# Side-chain swaps in a minibinder against phospholipase A2

The target is phospholipase A2, major isoenzyme.

Target sequence: MKFLVLAVLLTVGAAQEGISSRALWQFRSMIKCAIPGSHPLMDFNNYGCYCGLGGSGTPVDELDRCCETHDNCYRDAKNLDSCKFLVDNPYTESYSYSCSNTEITCNSKNNACEAFICNCDRNAAICFSKAPYNKEHKNLDTKKYC

Starting minibinder: NLDEIYTPEQIARIIDILDPIILGLQIELALASGEDKASVRARLRRAQEASIAFFVALDRHDLEREQHEARRRQQ

Nothing here is tested at the bench: every structure and every change in binding is a computed prediction.

## Round 1

Problem: Do the binder swaps L23→P and D59→Y do anything to binding?

Solution: Yes, they greatly weaken predicted binding, so the starting design remains the reference, the best so far. L23 rests against target L86. D59, in helix 3, forms a salt bridge with target R28 and hydrogen-bonds to the backbone of target L41 and M42. The variant has no reliable pose: proline may disrupt helix 2, and tyrosine lacks aspartate's charge.

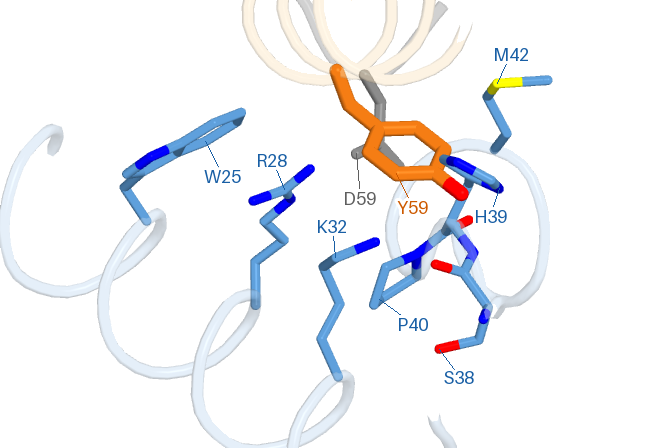
D59→Y overlaid on the earlier pose near target R28, H39 and M42, with the old side chain gray, the new orange and target residues blue. Each close-up shows one of several predicted models, with close polar atoms joined by dashes; some don't hold up in repeat predictions, and the text doesn't count them.

## Round 2

Problem: Do I15→L, F55→R and V56→A together gain affinity?

Solution: No, predicted affinity falls sharply, and the variant cannot be placed confidently. I15 only grazes the target, but F55 lies against target L24, W25 and L41, and V56 against target L41 and M42. Arginine plausibly suits this greasy patch poorly.

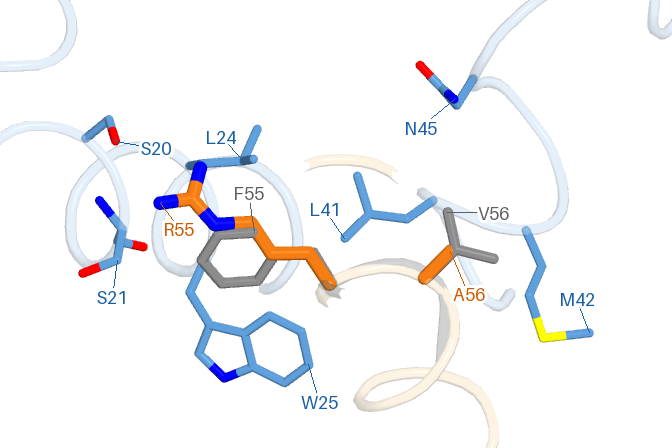
F55→R and V56→A overlaid on the earlier pose near target L24, W25, L41 and M42.

## Round 3

Problem: Should I expect D19→S, L23→F and F55→L to leave binding intact, or change it?

Solution: Expect a change for the better; this becomes the reference. S19 keeps a hydrogen bond to target S21, F23 loses the contact with target L86, and L55 still covers the hydrophobic patch. The binder shifts, bringing its I11 against target W25 and its I15 against target R22. That repositioning may matter more than any single swap.

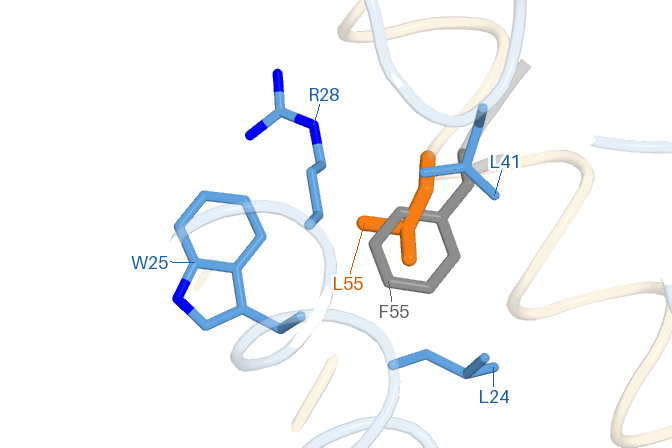
F55→L near target L24, W25, R28 and L41, with the old binder overlaid on the new pose.

## Round 4

Problem: How does a binder with L31→Y and D59→M compare with the reference?

Solution: It probably underperforms badly, with no dependable pose predicted. L31 contacts target V8 in the reference. Methionine at 59 can neither pair with target R28 nor accept backbone hydrogen bonds as a carboxylate does, a likely cost.

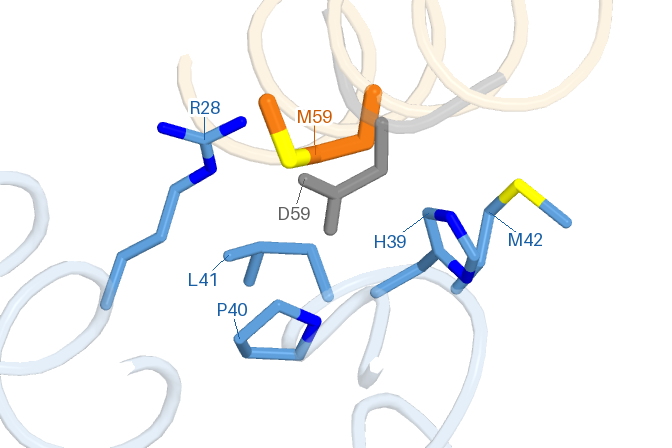
D59→M overlaid on the earlier pose near target R28, L41 and M42.

## Round 5

Problem: Tighter or looser binding after I27→L and E66→T?

Solution: Much looser, by prediction. Position 27 trades a faint touch on target V8 for packing against target L86, while the shorter T66 loses the hydrogen bond to target H39. The pose moves, and binder D62 loses its salt bridge to target R28. These polar losses may outweigh the new packing.

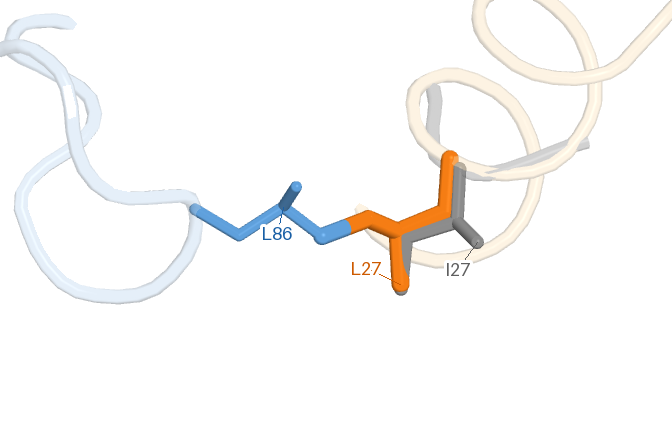
I27→L beside target L86, with the old binder overlaid on the new pose.

## Round 6

Problem: Do D59→S and R60→E affect binding at all?

Solution: Yes, modelled binding is far weaker, and no convincing pose emerges. Serine is polar but short and uncharged, so probably cannot replace D59's links. The second swap reverses the charge of a residue lying against target M42.

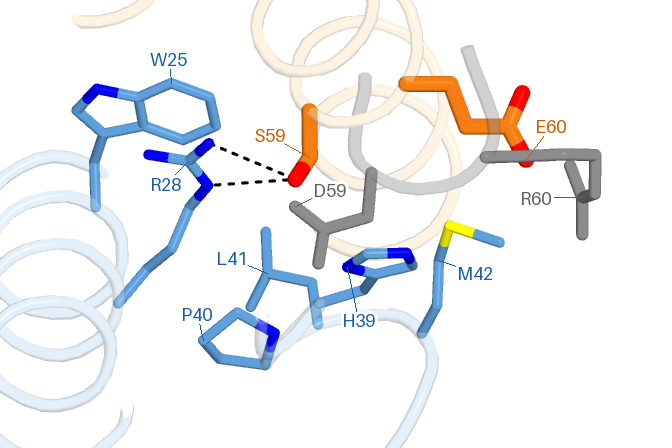
D59→S and R60→E near target R28, H39 and M42.

## Round 7

Problem: Is E49→V with D59→E a gain-of-affinity pair?

Solution: No, it reduces predicted affinity. Position 49 only brushes target L53 either way. E59 keeps the salt bridge to target R28 and the backbone hydrogen bonds, suggesting that the carboxylate holds the pose. Its extra length may displace the binder, which loses contacts with target Q16, E17 and G18.

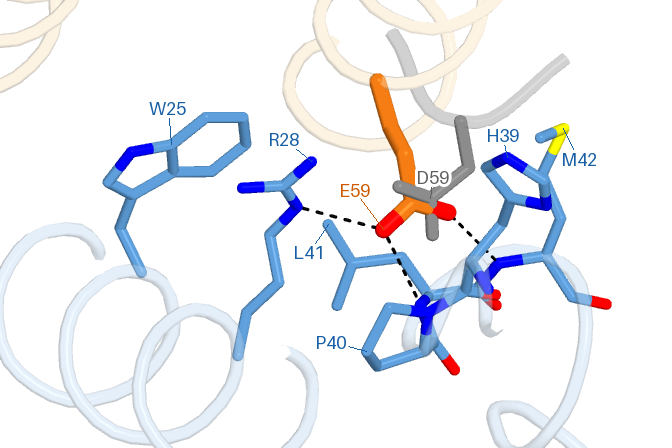
D59→E among target R28, H39, P40, L41 and M42.

## Round 8

Problem: Should P20→S and L55→F leave binding intact, or change it?

Solution: They change it for the better in the prediction, giving a new reference. The restored F55 reaches target S21 as well as L24, W25 and L41, and binder S19 gains a hydrogen bond to the backbone of target R22. Position 20 makes no lasting contact either way, but losing proline may steady helix 2. Either swap could be responsible.

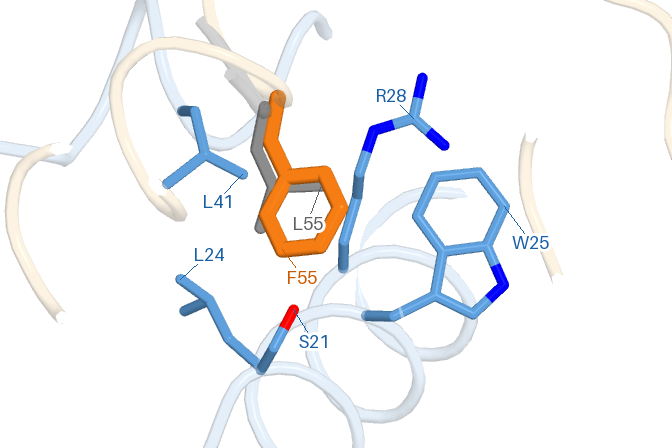
L55→F beside target S21, L24, W25 and L41.

## Round 9

Problem: How do V56→I and D62→E measure up against the reference?

Solution: Predicted binding roughly matches the reference, which stays. I56 contacts target L41 as valine does. The longer E62 keeps the salt bridge to target R28 and adds one to target K32, but the pose shifts and binder L63 leaves target M42, perhaps cancelling the gain.

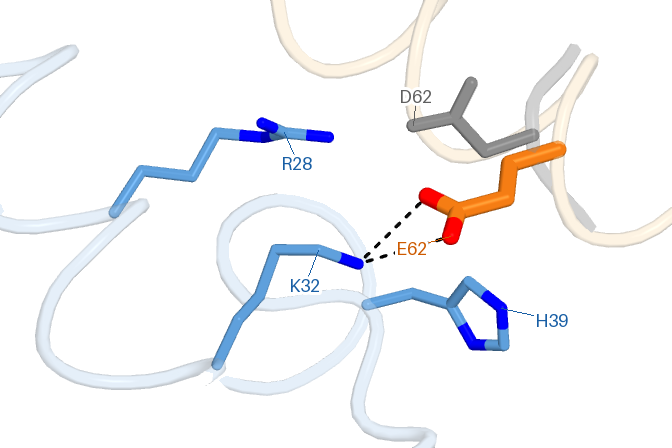
D62→E near target R28, K32 and H39.

## Round 10

Problem: Is binding tighter or looser with S51→V and D59→Q?

Solution: Far looser in the model, which finds no trustworthy pose. Valine lacks the hydroxyl that S51 offers target S21. Glutamine resembles glutamate in shape but is neutral, which hints that charge matters at 59.

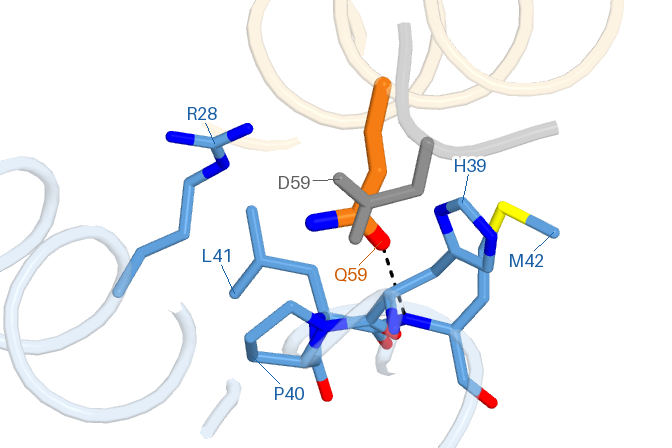
D59→Q near target R28, L41 and M42.

## Round 11

Problem: Do D59→G and E66→Y make any difference to binding?

Solution: Yes, they severely weaken predicted binding, leaving the pose uncertain. Glycine removes the side chain facing target R28 and may loosen helix 3. Tyrosine replaces the acid that hydrogen-bonds to target H39.

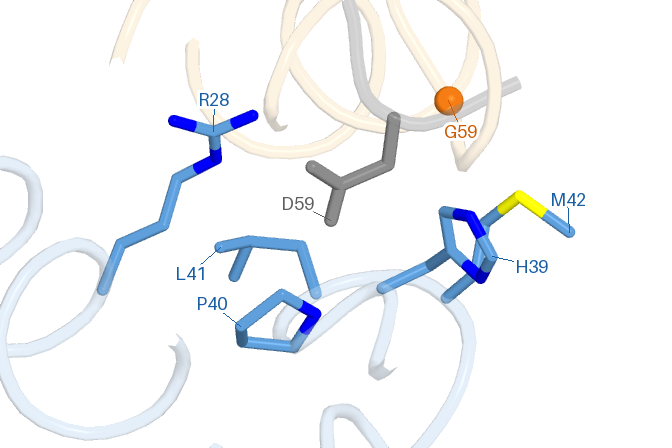
D59→G overlaid on the earlier pose near target R28, H39 and M42.

## Round 12

Problem: Do L44→T and L63→H raise affinity?

Solution: No, computed affinity drops steeply. H63 keeps leucine's contacts with target H39 and M42 and adds a backbone hydrogen bond to the former. T44, however, loses touch with target E17, and binder Q26 and Q48 lose their hydrogen bonds to its backbone. Releasing that loop may explain the drop.

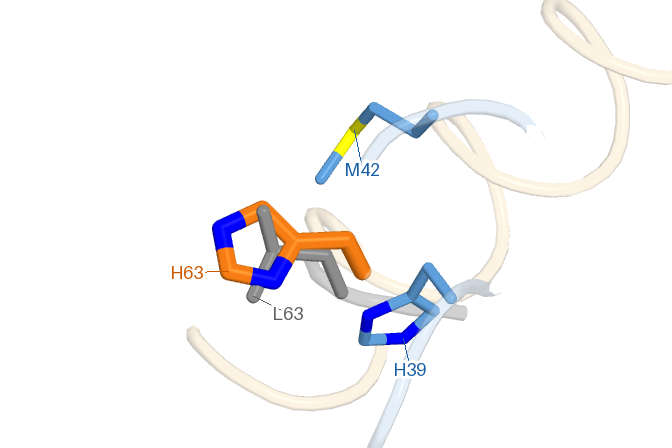
L63→H beside target H39 and M42.

## Round 13

Problem: Should I expect binding to stay intact after I15→N and R60→S, or to change?

Solution: Expect a change for the worse. N15 hydrogen-bonds to target S21 and R22 but gives up isoleucine's packing on target W25. S60 scarcely reaches target M42, which arginine leans on. The new polar bonds apparently do not repay the lost packing.

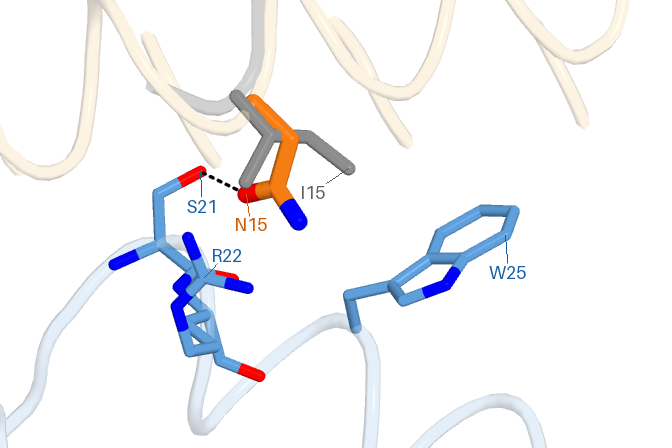
I15→N near target S21, R22 and W25.

## Round 14

Problem: How does the design with V56→T and L58→V compare with the reference?

Solution: It is predicted to outperform the reference and replaces it. V58 still meets target W25, while T56 only skims target L41, which valine packs against. Binder Q48 trades a hydrogen bond to target E17 for contact with target G18. These contacts do not clearly explain the gain.

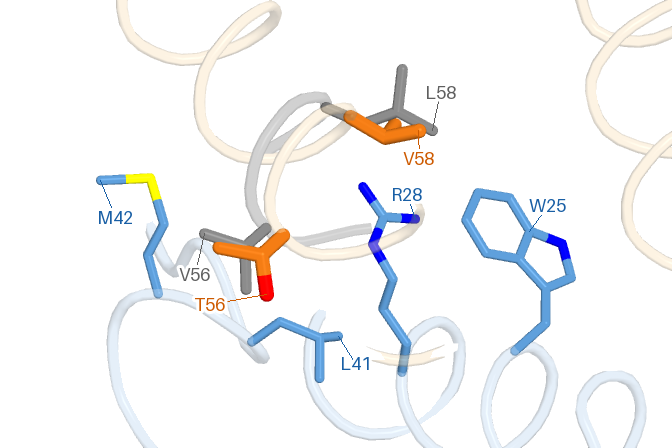
L58→V and V56→T near target W25, L41 and M42.

## Round 15

Problem: Tighter or looser after S19→D, Q26→L and L63→Q?

Solution: Neither, really: predicted binding is about level, and the reference stays. D19 adds hydrogen bonds to target S21. L26 touches target G18 but loses glutamine's backbone hydrogen bonds to target E17 and G18, and Q63 lets go of target M42. Gains and losses seem to balance.

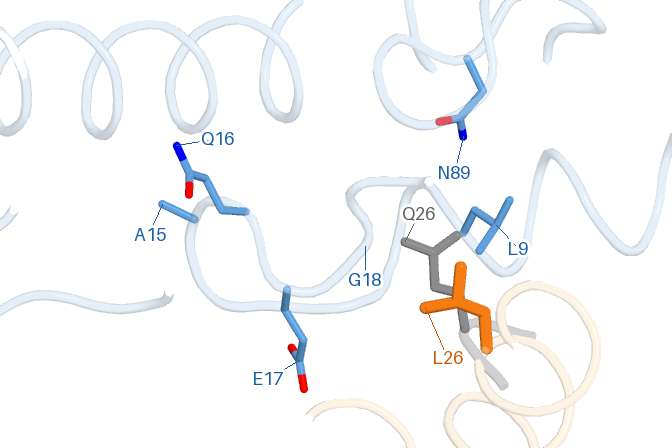
Q26→L beside target Q16, E17 and G18.

## Round 16

Problem: Do F23→M, I52→L and D59→P do anything to binding?

Solution: Yes, predicted binding is far weaker, with no credible pose. F23 hardly contacts target L86, and I52 sits against target L53. Proline at 59 removes the carboxylate and probably distorts helix 3.

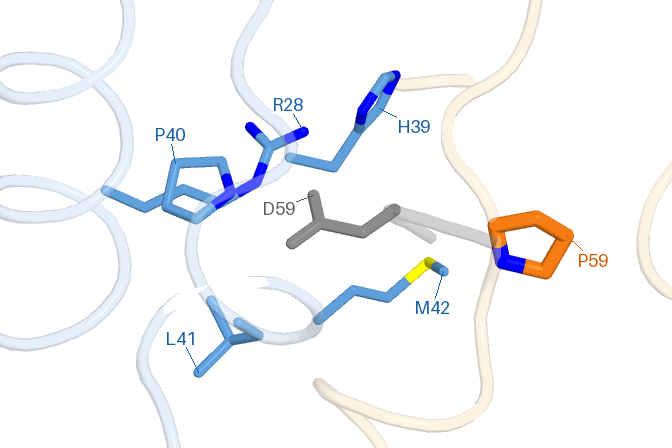
D59→P overlaid on the earlier pose near target R28, L41 and M42.

## What the predictions favor

The best design comes from round 14 and carries D19→S, P20→S, L23→F, V56→T and L58→V. It is predicted to bind far better than the start, with a confidently modelled interface.

Final sequence: NLDEIYTPEQIARIIDILSSIIFGLQIELALASGEDKASVRARLRRAQEASIAFFTAVDRHDLEREQHEARRRQQ

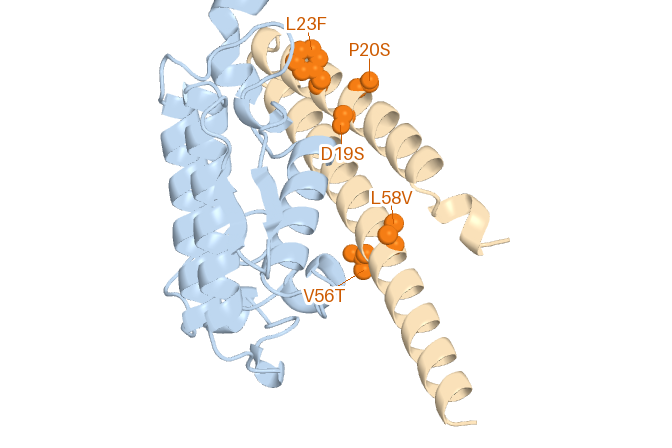
The final complex, with the target pale blue, the binder pale orange and side chains that differ from the start as orange spheres.

Swaps always come in groups, so lessons about single positions are inferences. The predictions most consistently favor aspartate at binder position 59, pairing with target R28 and the backbone of target L41 and M42. Every design replacing it fares worse, and only glutamate preserves a confident pose. Nearby, they favor an acid at binder 62 for target R28, and glutamate at 66 for target H39.

The target patch of L24, W25 and L41 suits a hydrophobic residue at binder 55, phenylalanine in the best design. Binder I11, I15 and V58 add nonpolar cover for target W25. Binder S19 and S51 supply hydroxyls near target S21 and R22, while binder Q26 and L44 appear to help hold the loop around target E17.

The predictions argue against neutral residues at binder 59, a charge at 55, polar replacements at 15 and 44, and proline within the contacting helices. An added hydrogen bond or salt bridge is no assurance of better predicted binding when contacts elsewhere are lost.